# Substitutions in a minibinder against 3-dehydroquinate dehydratase

The starting design is a 69-residue minibinder modelled along a helix and a strand of 3-dehydroquinate dehydratase from Candidatus Tremblaya phenacola. All complexes are computed models, and the binding outcomes are predictions drawn from them, not measurements.

Target sequence: MRILLLNGININMLGIREADKYGLIDITSIIADITELCFPFGLELGFFQSNSEYMLTDYVHQTYNYIDILIINPAGHTHTSISIRDSILAVNMSFIEIHLSNITARESFRHKSYFSDISTNILIGLGVKTYYLAIKAIYSPFII

Starting design: SLFRRQLEEIREEMRRRVRVRLKRETGEEYVMESEMRIGDELVTFELYADGRLVLEIVLPRDELERALQ

Backbone model:
Amino acid sequence: MRILLLNGININMLGIREADKYGLIDITSIIADITELCFPFGLELGFFQSNSEYMLTDYVHQTYNYIDILIINPAGHTHTSISIRDSILAVNMSFIEIHLSNITARESFRHKSYFSDISTNILIGLGVKTYYLAIKAIYSPFII
Amino acid sequence: SLFRRQLEEIREEMRRRVRVRLKRETGEEYVMESEMRIGDELVTFELYADGRLVLEIVLPRDELERALQ
Repeated sequence: MRILLLNGININMLGIREADKYGLIDITSIIADITELCFPFGLELGFFQSNSEYMLTDYVHQTYNYIDILIINPAGHTHTSISIRDSILAVNMSFIEIHLSNITARESFRHKSYFSDISTNILIGLGVKTYYLAIKAIYSPFII
Repeated sequence: SLFRRQLEEIREEMRRRVRVRLKRETGEEYVMESEMRIGDELVTFELYADGRLVLEIVLPRDELERALQ
């Protein structure tokens, strides 16, 4: 089963840096917590991130034939991007919408989502664990 | 798509073996072997466990290069 996590988050949240000159790359982020789910369950996980609405839209169109489940953290695009919304509808993809913060407790303009009326599920406000829990929810029926 | 297949046939990707150190918020760290594919627009880190691809991390090349500065 192939899962794509599509992320409009800032790349700095991944903490990527070159740790030495011998090809060691540090990634200090949410990716580390979800990696353990990949080993025992036959999970194939894709994680795409861009700050760019265009890149997010384009990646959906390039990959939809190769993924079974879509998880989207649209970040700031949640409240503004008809373009990303329409790209998902155009390829008829089901998806889980996630947000790390509780957007219902923030500014009123953050209460509207262009994705939540077409998403299968929404998870909000669990911090970086939200990624882990979304993936875990997909695989829980197959573990027992 | 046909357009995507045509581009793949004429493009070359640079490949590098790298190690990726993953650090949890708890402070726990572990290292995985990775193949890093560098295309014109995208960089992909392929993470393997027991010879099986388990995780792909895909980032825009220009965003990654800026973050590494």

The binder's first helix meets the target between Gly23 and Glu36. Its third strand pairs through backbone hydrogen bonds with target Leu45, Phe47 and Gln49, and its second helix lies against target Ile11, Ile16 and Ser50. Each variant is made from the running best, initially this design, and compared with it.

Variant 1. The predicted effect of R24Q with L53K is stronger binding. In the first helix, Gln24 gives up the arginine's salt bridge to target Glu36. In the third strand, Lys53 rests against target Glu44, an acidic neighbour that the leucine only grazed. The binder also shifts: its Arg19 loses backbone hydrogen bonds to the target, while its Arg21 gains a salt bridge to target Asp33. The gain cannot be assigned to either substitution, and both are carried forward.

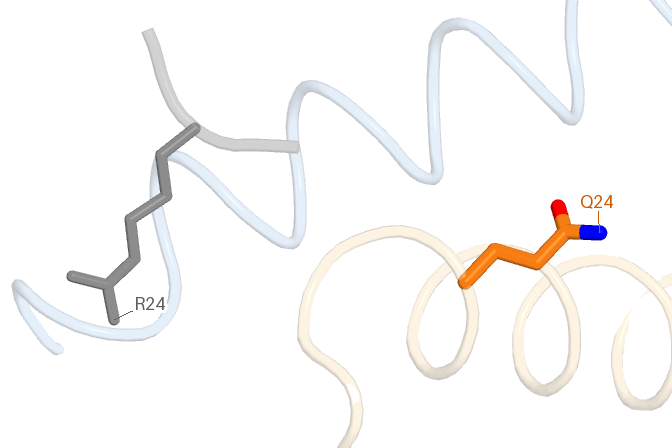
R24Q, with the old binder laid onto the new pose and no target residue near enough to draw; close-ups show the old side chain in gray, the new in orange and target residues in blue. The close-ups each come from a single predicted structure, whose polar contacts are dashed; some don't hold up in repeat predictions, and the text doesn't count them.

Variant 2. If L55E with E63A is tested, it should come out far behind the running best. In the third strand, Glu55 keeps the leucine's contact with target Ile31 but loses Leu45, and brings a charge to a hydrophobic surface. In the second helix, Ala63 cannot make the glutamate's hydrogen bonds to target Ser50 and the Asn51 backbone. Either change could be costly, and neither is kept.

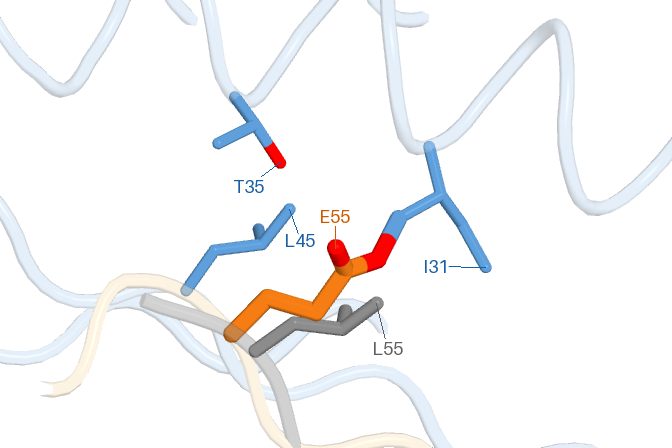
L55E with target Ile31, Thr35 and Leu45.

Variant 3. M14L with A67W is likely an improvement. In the first helix, Leu14 settles against target Thr28, whereas the methionine had no stable partner. In the second helix, Ala67 only brushed target Ile16, but the tryptophan reaches target Asn12, Gly23, Leu24 and Ile27. Both plausibly bury more surface, although their shares are unknown. This variant becomes the running best.

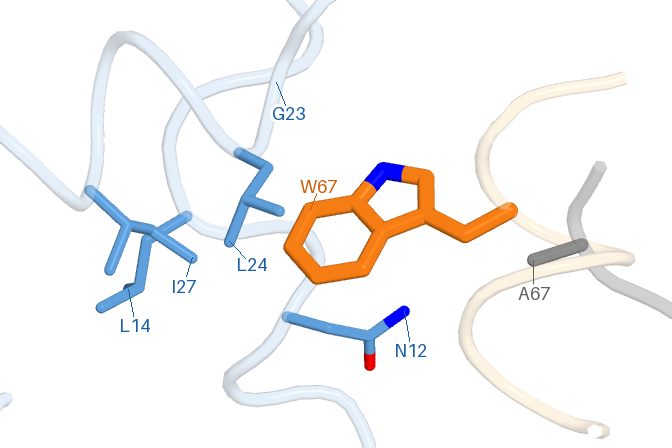
A67W with target Asn12, Leu14, Gly23, Leu24 and Ile27.

Variant 4. One would expect the K53R and L55R variant to bind much more weakly than the running best. Before the change, binder Lys53 forms a salt bridge with target Glu44, and Leu55 lies against target Ile31 and Leu45. Afterwards the binder cannot be placed reliably. Since Arg53 preserves the charge, the arginine at hydrophobic position 55 is the likelier cause. Both are dropped.

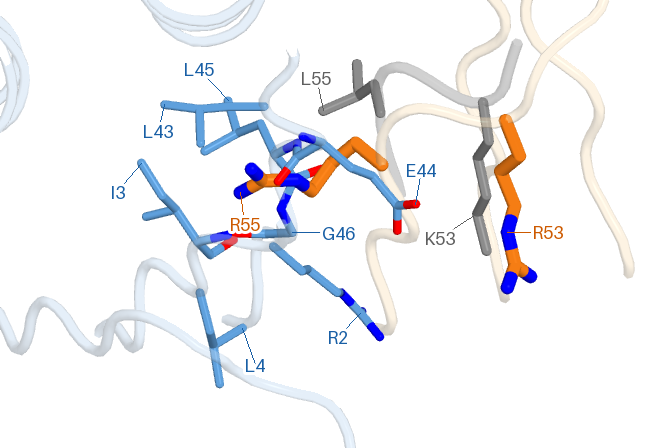
L55R and K53R laid onto the earlier design's pose, near target Leu43, Glu44, Leu45 and Gly46.

Variant 5. The V58A and E63K variant, set against the running best, is predicted to be a weaker binder. In the third strand, Ala58 retains the valine's backbone bond to target Phe47 and its contacts with Phe48 and Tyr59, though with less surface. Lys63 trades the glutamate's hydrogen bonds to target Ser50 and Asn51 for one to Gln49, apparently an incomplete replacement. Neither is kept.

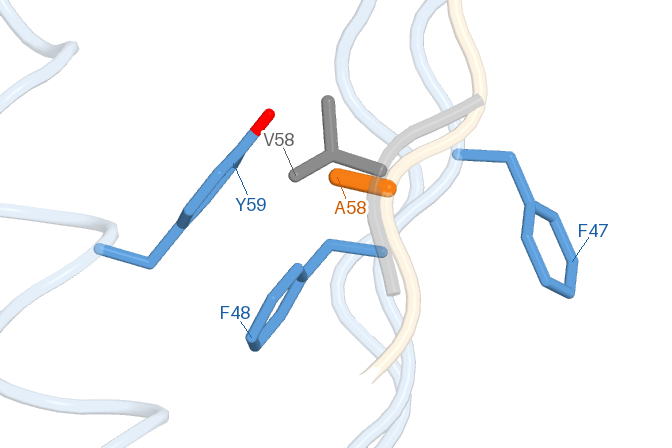
V58A with target Phe47, Phe48 and Tyr59.

Variant 6. For I10L with R52E, predicted affinity is diminished versus the running best. In the first helix, Leu10 loses the isoleucine's contact with target Leu24. In the third strand, Arg52 lay against target Phe39 and Gly42 and hydrogen-bonded to the Phe39 backbone; Glu52 holds none of these. That backbone, at the end of a helix, probably suits a positive donor better than an acid. The running best stands.

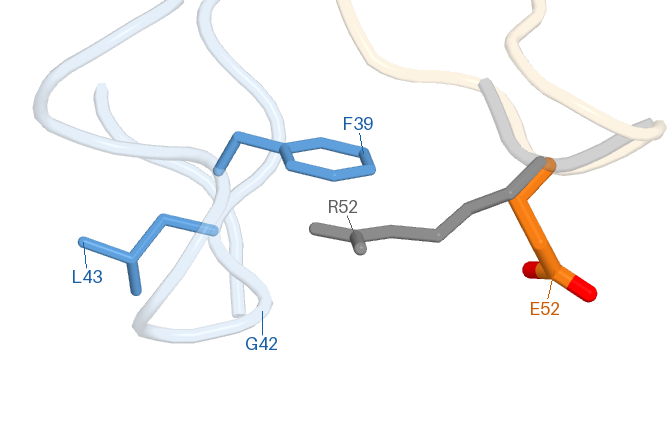
R52E with target Phe39, Gly42 and Leu43.

Variant 7. The expected effect of Y30W with R52Y is weaker binding. In a binder loop, Trp30 touches target Phe39 just as the tyrosine did. Tyr52 loses the arginine's hydrogen bond and finds no lasting contact, which suggests that bulk cannot replace it. Both are discarded.

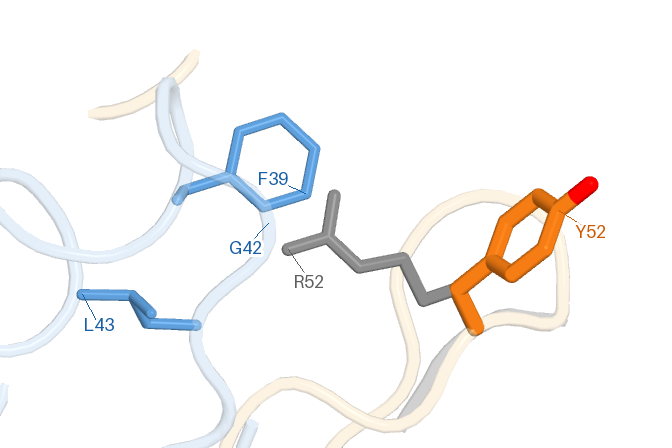
R52Y with target Phe39, Gly42 and Leu43.

Variant 8. If E25Q with R52K is tested, it should come out about level with the running best. In the first helix, Gln25 removes a like-charge approach to target Glu36, hydrogen-bonds to that residue's backbone and stays against Pro40. Lys52 remains positive, but loses the bond to target Phe39 and only skims Gly42. A gain and a loss may cancel, or both may be minor. The running best is unchanged.

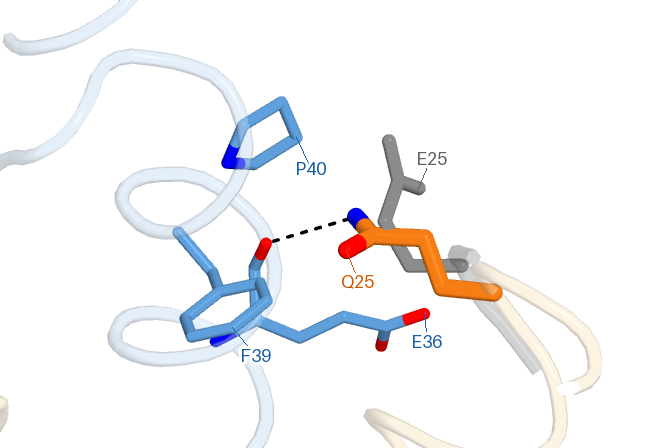
E25Q with target Glu36, Phe39 and Pro40.

Variant 9. V54T with V58P, both in the third strand, is likely a large setback for predicted binding. The more polar Thr54 keeps the valine's backbone bond to target Leu45 and its contact with Phe39, but loses Thr35. Pro58 still touches target Phe48 and Tyr59, but it has no amide hydrogen, and the backbone bond to Phe47 disappears. Disrupted strand pairing is a plausible cause. Neither is kept.

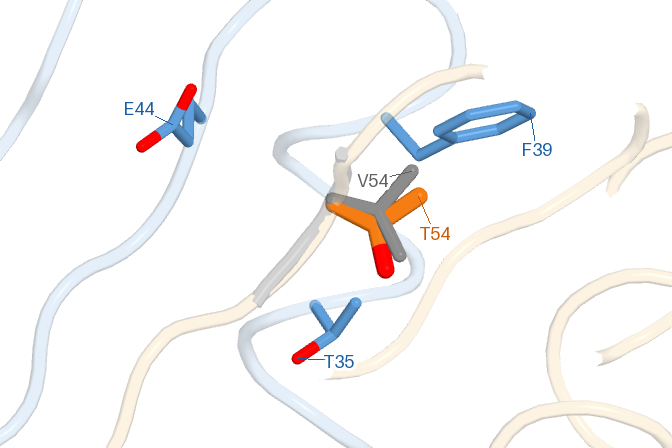
V54T with target Thr35, Phe39 and Glu44.

Variant 10. One would expect the E13N and L55K variant to bind far more weakly than the running best. The model no longer settles on a dependable placement. Glu13, in the first helix, had only marginal contact with target Ile25 and Thr28, whereas Leu55 sat against target Ile31 and Leu45. Together with Glu55 and Arg55, this suggests that position 55 tolerates neither charge. The pair is dropped.

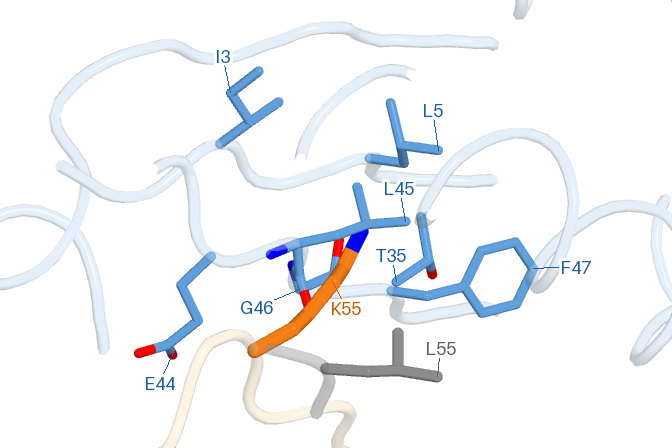
L55K laid onto the earlier design's pose, near target Ile3, Leu5, Thr35, Leu45 and Phe47.

Variant 11. The R21F and E63S variant, set against the running best, is modelled as a much weaker binder. In the first helix, Phe21 stays against target Ala32 and Glu36 and touches Asp33, but cannot make the arginine's salt bridge to it. Ser63 appears too short to keep the glutamate's bonds to target Ser50 and Asn51. Both helices thus lose polar links, and neither substitution is kept.

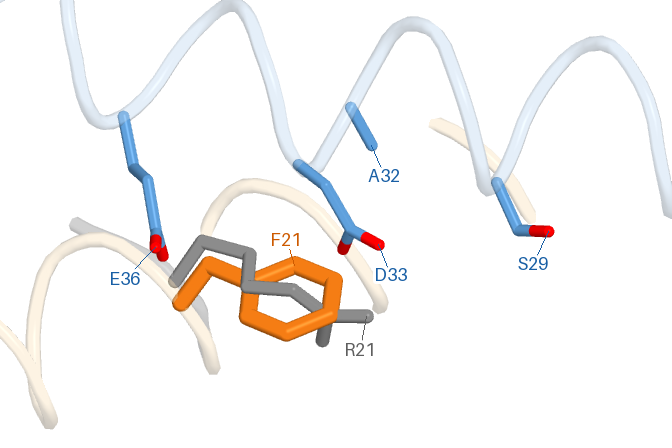
R21F with target Ser29, Ala32, Asp33 and Glu36.

Variant 12. For L14K with R52N, predicted affinity is greatly diminished versus the running best. Lys14 gives up the leucine's contact with target Thr28, and the short Asn52 loses the arginine's hold on target Phe39 and Gly42. The binder shifts, and its Arg17 leaves target Thr28 and Ser29. The charge at position 14 may help to displace the first helix. Both are discarded.

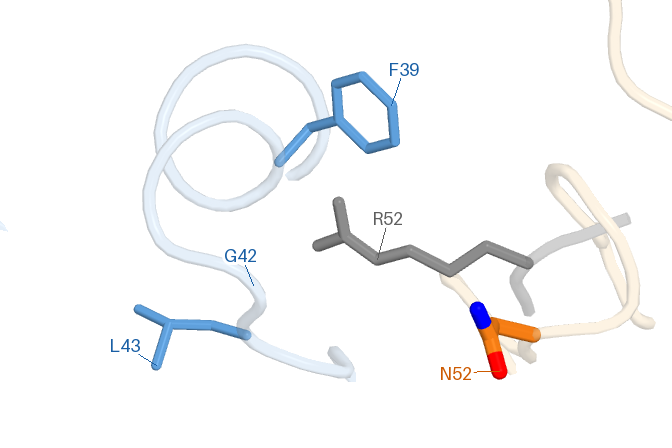
R52N with target Phe39, Gly42 and Leu43.

Variant 13. The predicted effect of E13S with V54Y is much weaker binding. Ser13 loses the glutamate's faint contacts with target Ile25 and Thr28. Tyr54 keeps the valine's contacts with target Thr35, Phe39 and the Leu45 backbone, yet the binder moves, and its Leu14 and Arg17 leave target Thr28. The ring may be too large for the space between the partners. The running best stands.

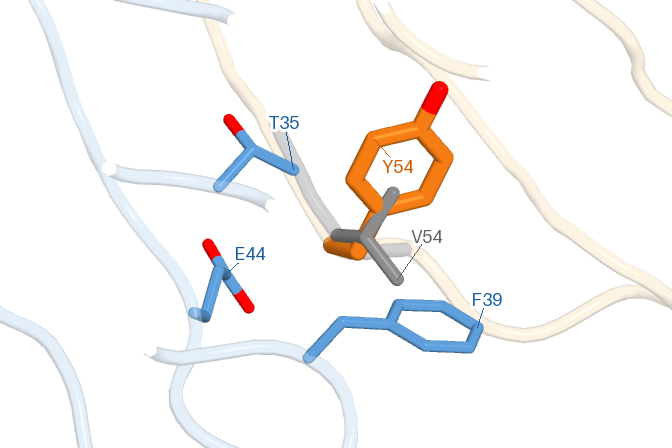
V54Y with target Thr35, Phe39 and Glu44.

Variant 14. If Q24R with I57V is tested, it should come out ahead of the running best. Gln24 had no consistent contact, whereas the restored arginine forms salt bridges with target Asp33 and Glu36. In the third strand, the smaller Val57 keeps the isoleucine's contacts with target Ile31 and Phe47, and binder Leu14 now also reaches Ile31. Charge pairing and a closer fit may both contribute, so the gain in variant 1 need not have come from removing Arg24. Both substitutions are carried forward.

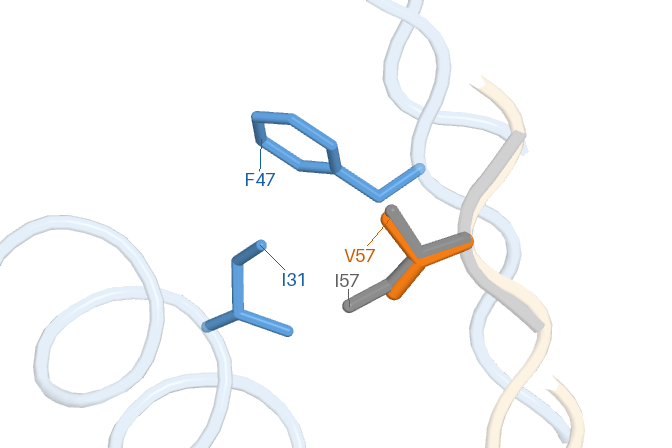
I57V with target Ile31 and Phe47.

Variant 15. V18Q with L22F, both in the first helix, is likely a setback for predicted binding. Gln18 touches target Ala32 and Thr35, and Phe22 touches target Phe39, as their predecessors did, so these contacts do not explain the result. The larger side chains may nudge the helix, since binder Leu14 loses target Ile31 and binder Arg21 loses target Ser29 and Ala32. Neither is kept.

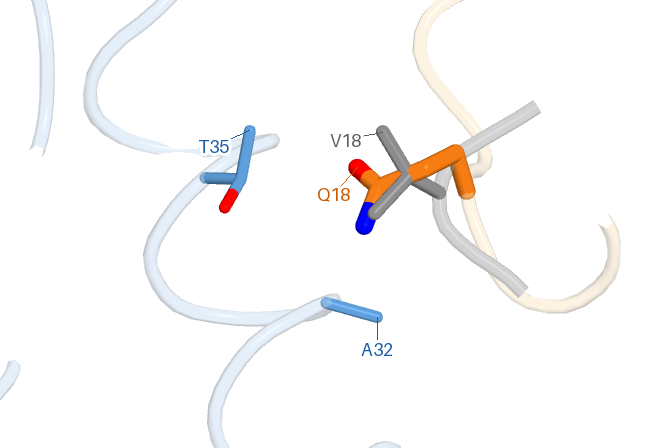
V18Q with target Ala32 and Thr35.

Variant 16. One would expect the E13D and E63S variant to bind far more weakly than the running best. Asp13 exchanges the glutamate's contact with target Ile25 for a hydrogen bond to Thr28. Ser63 again loses the bonds to target Ser50 and Asn51. The recurrence points to position 63, although every variant at position 13 also fares badly. Both are dropped.

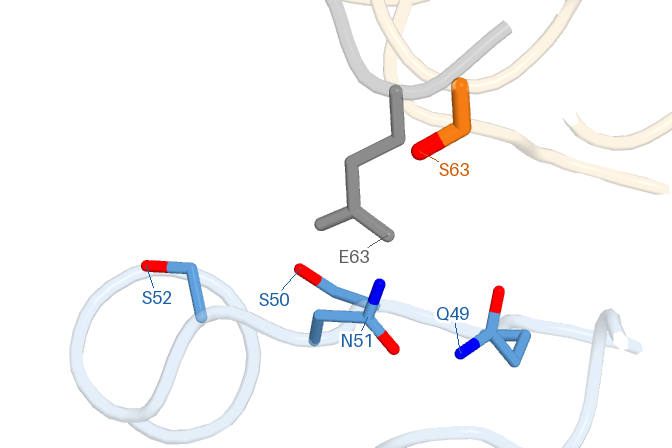
E63S with target Gln49, Ser50, Asn51 and Ser52.

The best design overall is variant 14, which carries M14L, L53K, I57V and A67W. Its interface is modelled with confidence, and it is predicted to bind far better than the starting design.

Final design: SLFRRQLEEIREELRRRVRVRLKRETGEEYVMESEMRIGDELVTFELYADGRKVLEVVLPRDELERWLQ

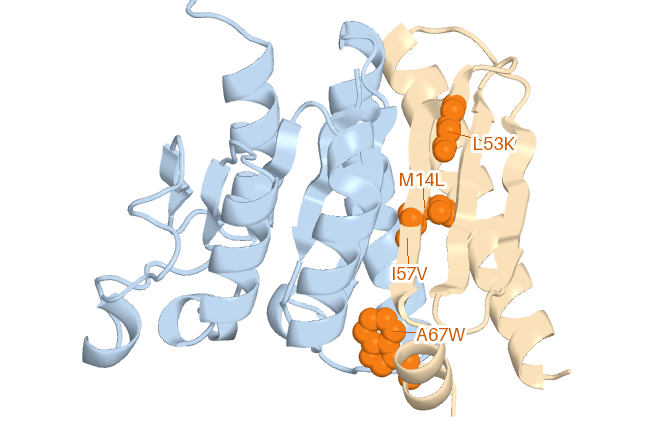
The final complex, with the target in pale blue, the binder in pale orange and side chains that differ from the start as orange spheres.

Because substitutions come in pairs, preferences at single positions are inferences. The predictions favor a binder strand that pairs with target Leu45 and Phe47 and presents modest hydrophobic side chains: Val54, Leu55 and Val57 toward target Ile31, Thr35, Phe39, Leu45 and Phe47, and Val58 toward Phe48 and Tyr59. They disfavor a charge at binder position 55, a polar or bulky residue at 54 and proline at 58.

In the binder's helices, the predictions favor Leu14 against target Thr28 and Ile31, compact Val18 and Leu22 along the target helix, and a large aromatic at 67 near target Leu24. Around this core, they favor binder Arg21 and Arg24 facing target Asp33 and Glu36, Lys53 beside target Glu44, and a long positive side chain at 52 near the target Phe39 backbone. Binder Glu63 is best left bonded to target Ser50 and Asn51, since every variant that shortens it or reverses its charge is predicted to bind more weakly.